Student: The target is Ribonuclease VapC from Chloroflexota. Its sequence, as modelled here, is: MTCFLDANVAIHALGNDGNAAPPCQEILNLGEAHPGACRTSAEVFQEVLHVLGRQQLRSRLAVTLRLLDGATGRNAASLLRSDVLRAATADLPPNLQARDRVHLAVMARLGITSIISTDRAFDGIPGITRLDPLTLDSWRDTVFTATP
The starting design, a minibinder of 85 residues, is: HSRRRSRRERDELLEELLDDINSRIAFSAFYILRLISSKGGGKSEEEKEEIIRKALRKMDKKDARKVKALLDILLEEEEEEEEEQ
Both the structures and the effects discussed here are computed, from predicted complexes judged at the binding interface; none of it is measured. What does S23H do, at the start of the binder's second helix?

Tutor: S23H is predicted to weaken binding, so the starting design remains the working design. The binder's S23 hydrogen-bonds to the target's N29 and E32, and its backbone makes another hydrogen bond to E32. H23 still bonds to N29 and E32 and also reaches L28 and L67, but the backbone bond is gone, and the binder's F27 loses its contact with A13. A likely reason is size: the larger ring may disturb a close fit that serine allows.

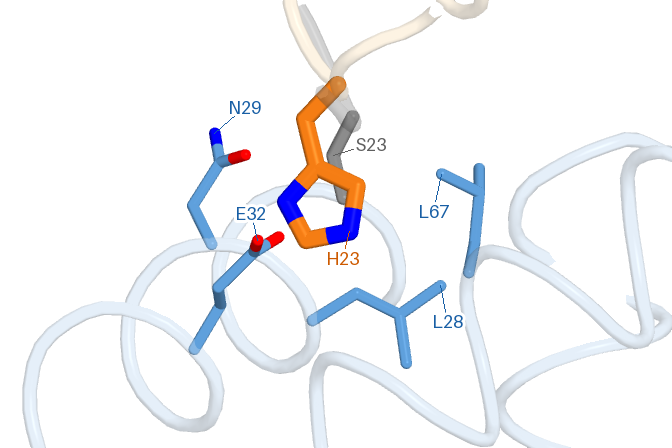
S23H on the binder, with the old side chain in gray, the new one in orange and the target's L28, N29, E32 and L67 in blue. In every panel, a dashed line is a polar contact in that particular model; the text goes by what most predictions agree on, which may be fewer bonds.

Student: Next is G42P, in the loop between the second and third helices.

Tutor: This mutant outperforms the working design in silico and replaces it. Neither G42 nor P42 has a steady contact with the target, and the binder's L74 even loses its contacts with the target's S59 and R60. The contacts therefore don't explain the gain. Proline is stiffer than glycine, so a steadier loop is a reasonable guess, but only a guess.

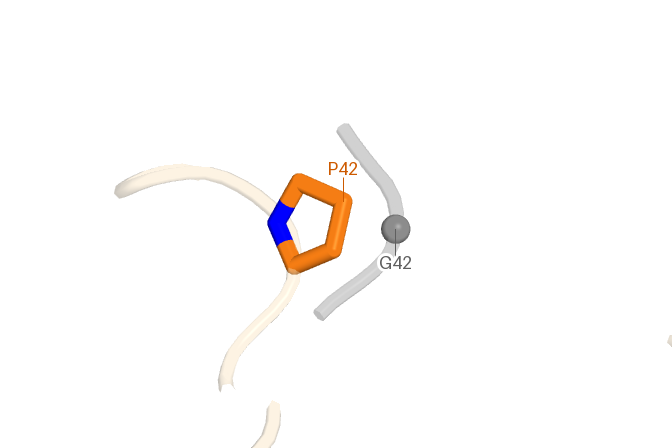
G42P in the binder's loop, with no target residue close enough to be drawn.

Student: What about L14K, I73L and E81R together? Position 14 is in the first helix, and the other two are in the fourth.

Tutor: Computed binding goes down sharply, and the working design stays. L14 rests against the target's S59, a contact K14 loses. L73 gains a firmer hold on S59, as does the unchanged L74, while R81 settles against Q56 and L57, which E81 only grazes. The new contacts evidently don't compensate. Two of the changes add positive charge near a stretch of target that holds R58 and R60, which may hurt, but the three can't be separated.

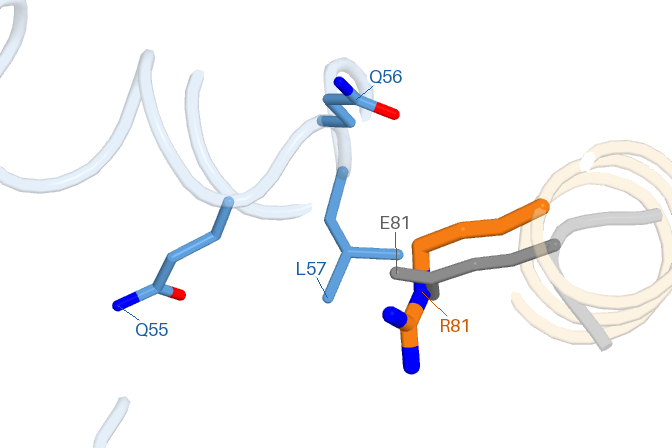
E81R on the binder's fourth helix, with the target's Q55, Q56 and L57.

Student: And R7D, L14M and L70I, the first two in helix one and the last in helix four?

Tutor: Together they are predicted to weaken binding, so nothing is carried forward. On charge alone, R7D looks sensible: R7 sits near the target's R58, like against like, and D7 forms a salt bridge with it. M14 keeps the contact with S59. I70, however, loses the contact that L70 makes with V63. That lost greasy contact may outweigh the salt bridge, though no mutant here tests it alone.

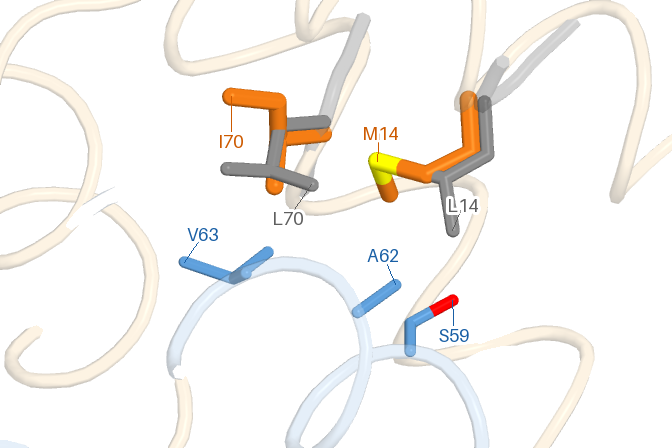
L14M and L70I on the binder, with the target's S59, A62 and V63.

Student: Take R34Q, further along the second helix.

Tutor: It underperforms in silico, and the working design is unchanged. R34 only brushes the target's G15, N16 and D17, whereas Q34 sits more firmly against N16, and L74 regains S59. By contact alone, this should not look worse. One possible reason is charge: glutamine gives up a positive charge close to the acidic D17.

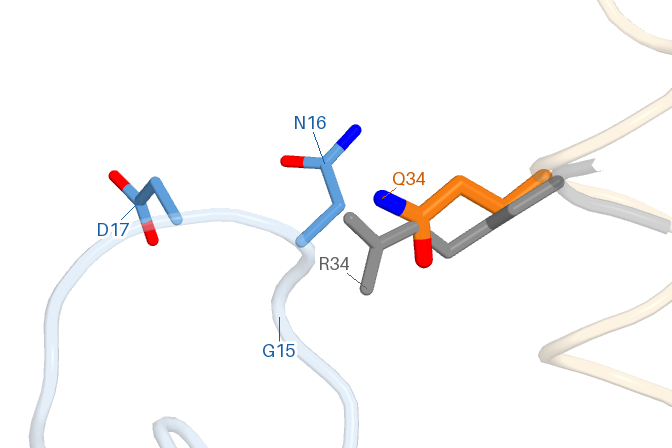
R34Q on the binder's second helix, with the target's G15, N16 and D17.

Student: Now E77R, in the fourth helix.

Tutor: This change is predicted to weaken binding by a large margin, so E77 stays. In the working design, E77 hydrogen-bonds to both the backbone and the side chain of the target's S59. R77 merely rests against S59. The binder's E78 and E81 pick up new polar contacts with S59 and R60, but L14 lets go of S59. The likely problem is charge, since arginine puts a positive group where the target already has R58 and R60.

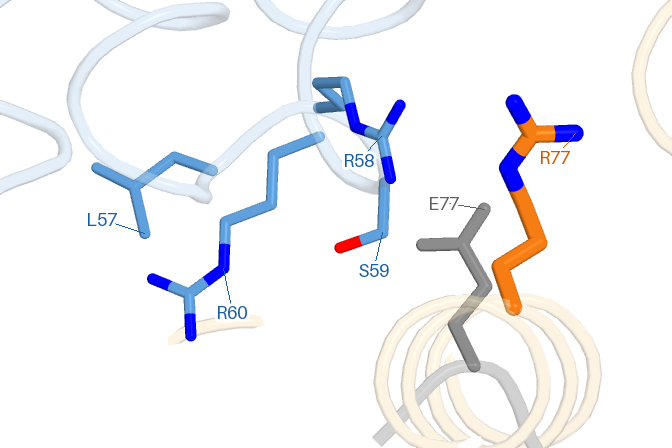
E77R on the binder, with the target's L57, R58, S59 and R60.

Student: Back to position 23: what does S23L do?

Tutor: Computed binding goes down, and S23 is kept. L23 touches more of the target than S23 does, lying against L28, N29, E32 and L67. Yet the hydrogen bonds to N29 and E32 vanish, including the one from the backbone, and F27 again loses A13. L74 gains S59, without rescuing the mutant. Leucine's side chain can't hydrogen-bond, so it probably leaves the polar N29 and E32 poorly matched.

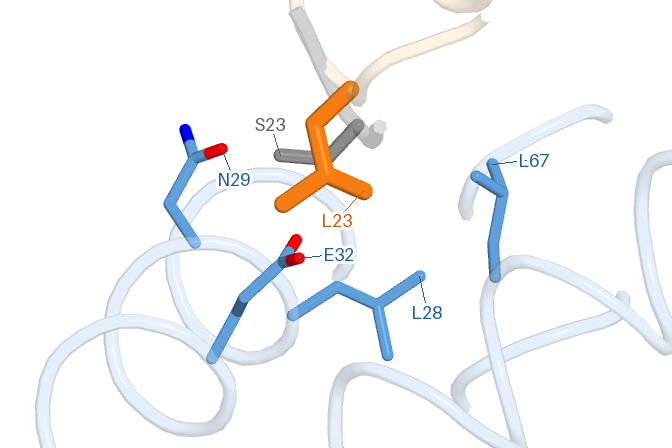
S23L on the binder, with the target's L28, N29, E32 and L67.

Student: I73V is a small change in the fourth helix. Does it matter?

Tutor: It is predicted to weaken binding, so I73 stays. Both I73 and V73 only skim the target's S59, and no other contact changes. The contacts offer no explanation. Valine is smaller by one carbon, and the loss may lie in how the binder's own helices pack.

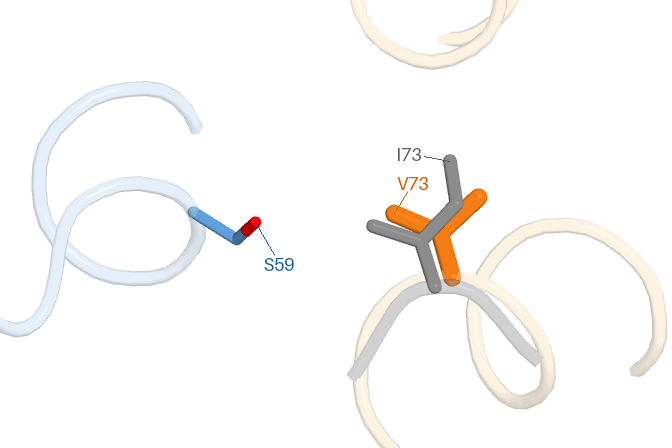
I73V on the binder, with the target's S59.

Student: Then L14I, F27W and F30L, one change in helix one and two in helix two.

Tutor: The trio underperforms badly in silico, and the working design stands. F27 lies among the target's A13, L14, Q25, L28, N29 and L67. W27 loses Q25 and N29 and gains T64. L30 keeps the contacts F30 has with L14, R60 and V63, while I14 only grazes S59 and V63. The whole binder shifts: L18 loses A62 and its backbone hydrogen bond to R66, though L33, E78 and E81 gain contacts. Tryptophan's bulk may be what pushes the binder aside, but the other two changes could contribute.

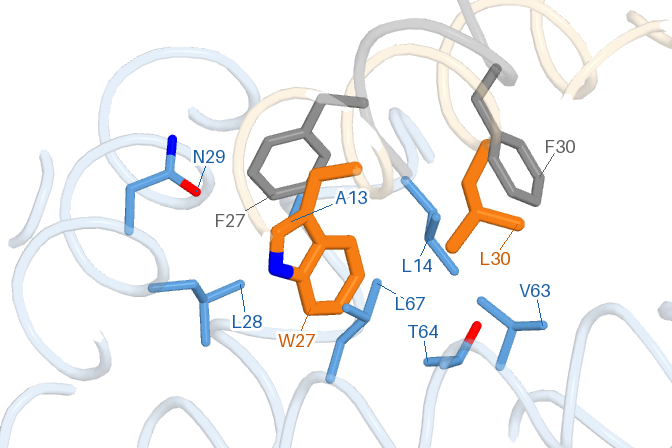
F27W and F30L on the binder, with the target's A13, L14, L28, N29, V63, T64 and L67.

Student: How about N22L, S23T and L33M? Position 22 is in the loop before helix two, and the others are in that helix.

Tutor: Computed binding falls a long way, and none of the three is kept. T23 holds on to the hydrogen bond with the target's N29 but loses both the side-chain and backbone bonds to E32, gaining only a contact with L67. L22 gives up the light touch N22 has on E32 and L67, and M33 just reaches R60. Losing the polar match to E32 is a plausible cost, though the blame can't be assigned to one change.

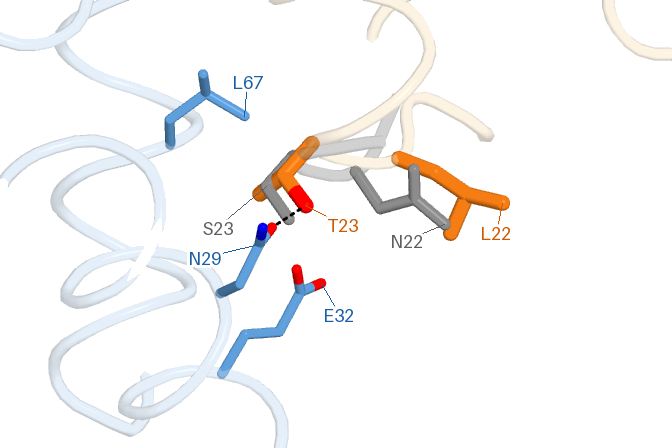
S23T and N22L on the binder, with the target's N29, E32 and L67.

Student: And F27Y, L74F and E77T, in helices two and four?

Tutor: They are predicted to weaken binding greatly, so the working design remains. Y27 keeps L14, Q25 and L67 but loses A13, L28 and N29. F74 gains firm contact with S59 and V63. T77 still touches S59 without hydrogen-bonding to it. Elsewhere, L14 loses S59, and S23 loses its side-chain bond to E32. Tyrosine's added polar group may suit this mostly greasy pocket poorly, but T77 is an equally good suspect.

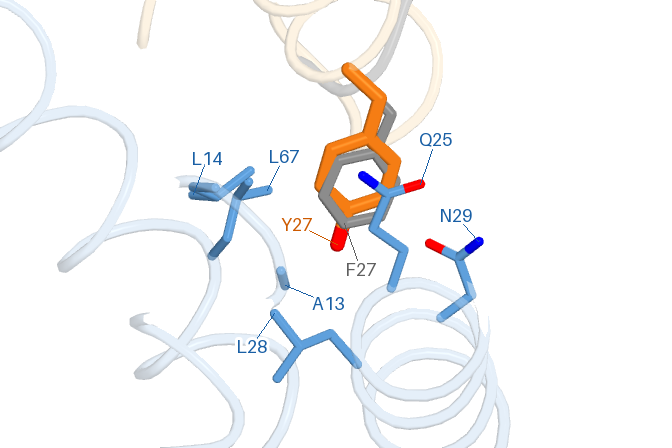
F27Y on the binder, with the target's A13, L14, Q25, L28, N29 and L67.

Student: Consider I21L and N22A in the loop, with E77M in helix four.

Tutor: Predicted binding is essentially level, so the working design is retained. M77 loses the hydrogen bonds to S59 but lies against R58 and S59. L21 makes firmer contact with L67, while A22 barely reaches E32. L14 loses S59 and L74 gains it. Two acidic neighbours also step in: E80 forms a salt bridge with R58, and E81 hydrogen-bonds to its backbone. Those gains may offset the loss of E77, but the result doesn't show that methionine alone would do.

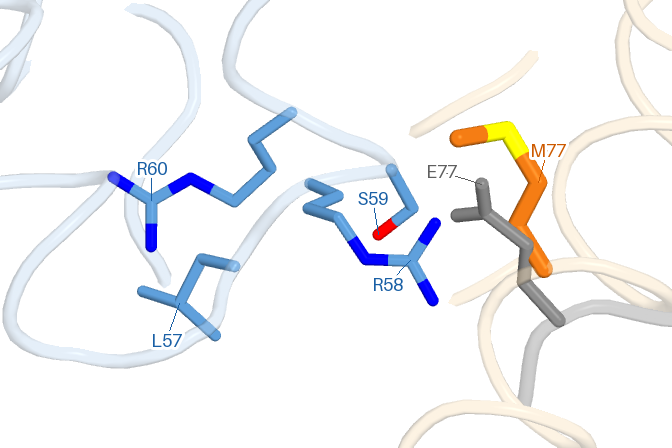
E77M on the binder, with the target's L57, R58, S59 and R60.

Student: What if the charge stays but the side chain shortens, as in E77D?

Tutor: Computed binding still goes down, and E77 is kept. D77 retains the hydrogen bonds to the backbone and side chain of S59, but no longer rests against that residue. L74 gains S59 instead. Aspartate is one carbon shorter, so reach seems to matter as well as charge.

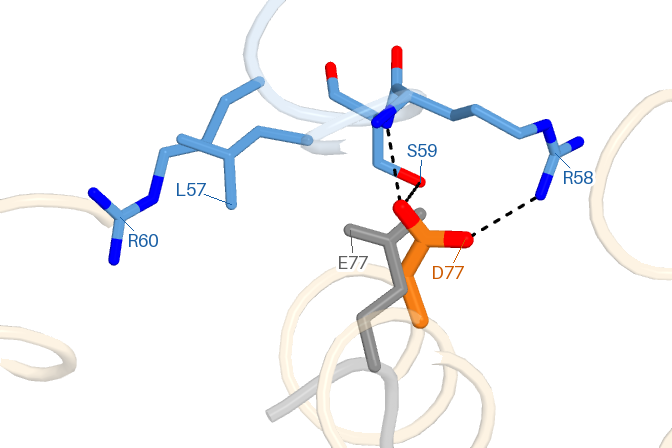
E77D on the binder, with the target's L57, R58, S59 and R60.

Student: Now N22D, A26I and F30Y, around the start and middle of helix two.

Tutor: This mutant is predicted to strengthen binding, and all three changes enter the working design. A26 touches only the target's L67, while I26 reaches V63 too. Y30 keeps L14 and V63 but lets go of R60. D22 grazes E32 and R66. The backbone of I21 gains a hydrogen bond to R66 and E81 gains L57, although D19 loses its salt bridge with R66. The larger greasy side chain at 26 is an appealing explanation, but it isn't isolated.

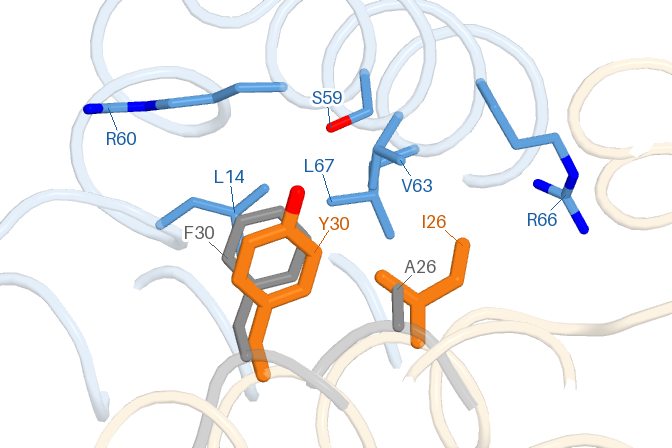
F30Y and A26I on the binder, with the target's L14, S59, R60, V63, R66 and L67.

Student: From there, Y30F comes with R34Q and S37A, the last in the loop after helix two.

Tutor: The mutant underperforms the working design, which keeps Y30, R34 and S37. F30 has the same contacts as Y30, with L14 and V63. Q34 grazes only G15, where R34 also brushes L14 and N16, and position 37 has no steady contact either way. R34Q also loses on its own in the earlier background, so it may contribute here, again perhaps through the lost positive charge.

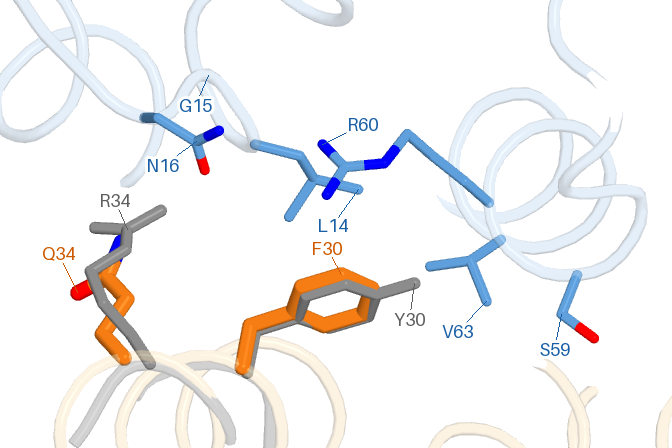
Y30F and R34Q on the binder, with the target's L14, G15, N16, S59, R60 and V63.

Student: Does E77H fare differently?

Tutor: It is predicted to weaken binding, so glutamate stays. E77 now touches L57 and S59, and hydrogen-bonds to the backbones of R58 and S59 and to the side chain of S59. H77 keeps only a contact with S59. I26 loses V63 and E81 loses L57 as well. Histidine lacks glutamate's firm negative charge, which probably suits this arginine-flanked spot less well.

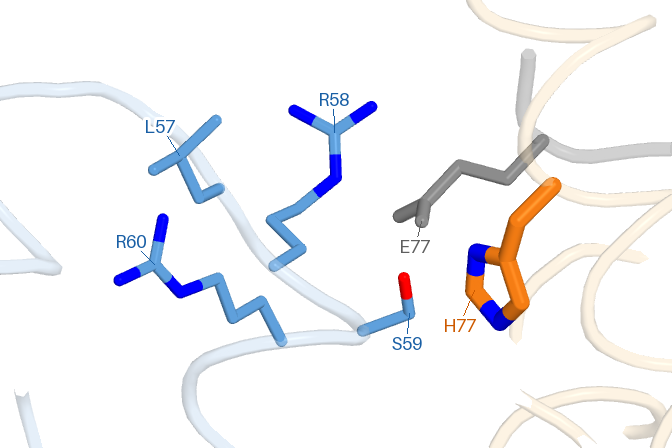
E77H on the binder, with the target's L57, R58, S59 and R60.

Student: And F27H, Y30L and E77F at once?

Tutor: Computed binding drops steeply, and the working design is untouched. The model can't place this mutant reliably on the target, so its new contacts can't be read. The changes do remove the aromatic F27 and Y30 and the acidic E77, which together touch much of the site. Losing so many matched side chains may explain the collapse, without saying which matters most.

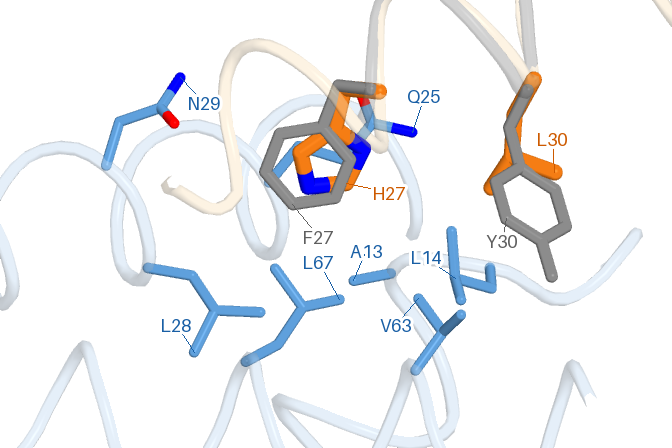
F27H and Y30L, laid onto the earlier design's pose, with the target's A13, L14, Q25, L28, N29, V63 and L67.

Student: What of D22S in the loop, with L74V and E76D in helix four?

Tutor: Together they outperform the working design in silico, and all three are carried forward. The changed residues themselves do little: S22 grazes E32 but not R66, V74 skims S59 as L74 does, and position 76 has no steady contact before or after. The gains are elsewhere, with Y30 touching R60 and E78 touching L57. Why these changes should bring that about isn't clear from the contacts.

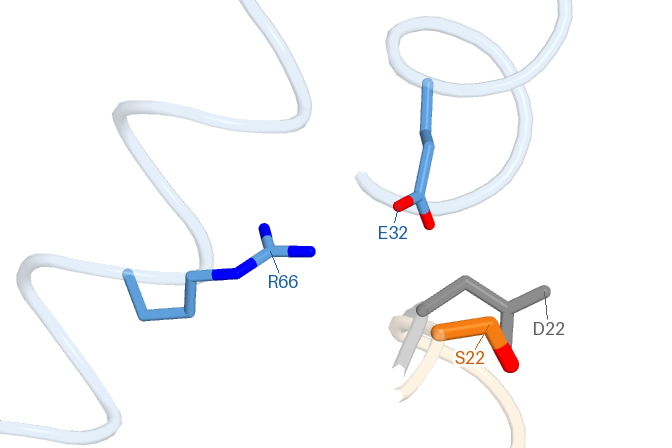
D22S on the binder, with the target's E32 and R66.

Student: So which design ends up best?

Tutor: This last working design does. It is predicted to bind far better than the start, and differs from it by N22S, A26I, F30Y, G42P, L74V and E76D. Its sequence is: HSRRRSRRERDELLEELLDDISSRIIFSAYYILRLISSKGGPKSEEEKEEIIRKALRKMDKKDARKVKALLDIVLDEEEEEEEEQ

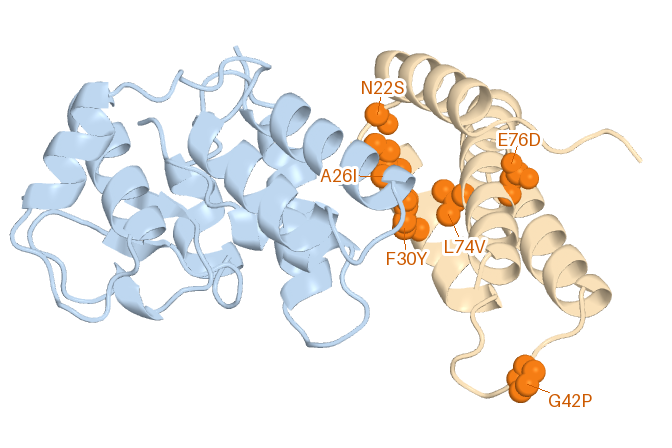
The whole final complex, with the target in pale blue, the binder in pale orange and the side chains that differ from the start as orange spheres.

Student: What does this target want from a binder, then?

Tutor: The predictions favor a greasy centre with polar contacts around it. At the centre, F27 sits among A13, L14, Q25, L28, N29 and L67. Tryptophan, tyrosine and histidine there appear only in mutants that lose heavily, always with other changes, so keeping phenylalanine is the cautious choice. Position 30 accepts phenylalanine or tyrosine, and leucine appears only in heavily losing groups. Isoleucine at 26 arrives in a winning group and reaches V63 and L67. Leucine at 14 and 18 adds greasy contact, and every group that replaces L14 loses.

At the edges, the clearest lesson is E77, beside R58 and S59. It calls for a side chain that is both acidic and long: aspartate, histidine and arginine each lose on their own, arginine by the most. Methionine only holds level, with helpers. S23 should stay small and able to hydrogen-bond to N29 and E32, since histidine and leucine each lose alone. R34 is worth keeping near D17, though its contacts are slight.

What to avoid, on these predictions, is positive charge facing R58 and R60, or bulk at 23 bought at the price of hydrogen bonds. More contact is not automatically better: S23L touches more and is predicted to bind less well. And some changes, such as G42P and I73V, shift the prediction without a visible reason at the interface, so residues away from the target deserve attention too.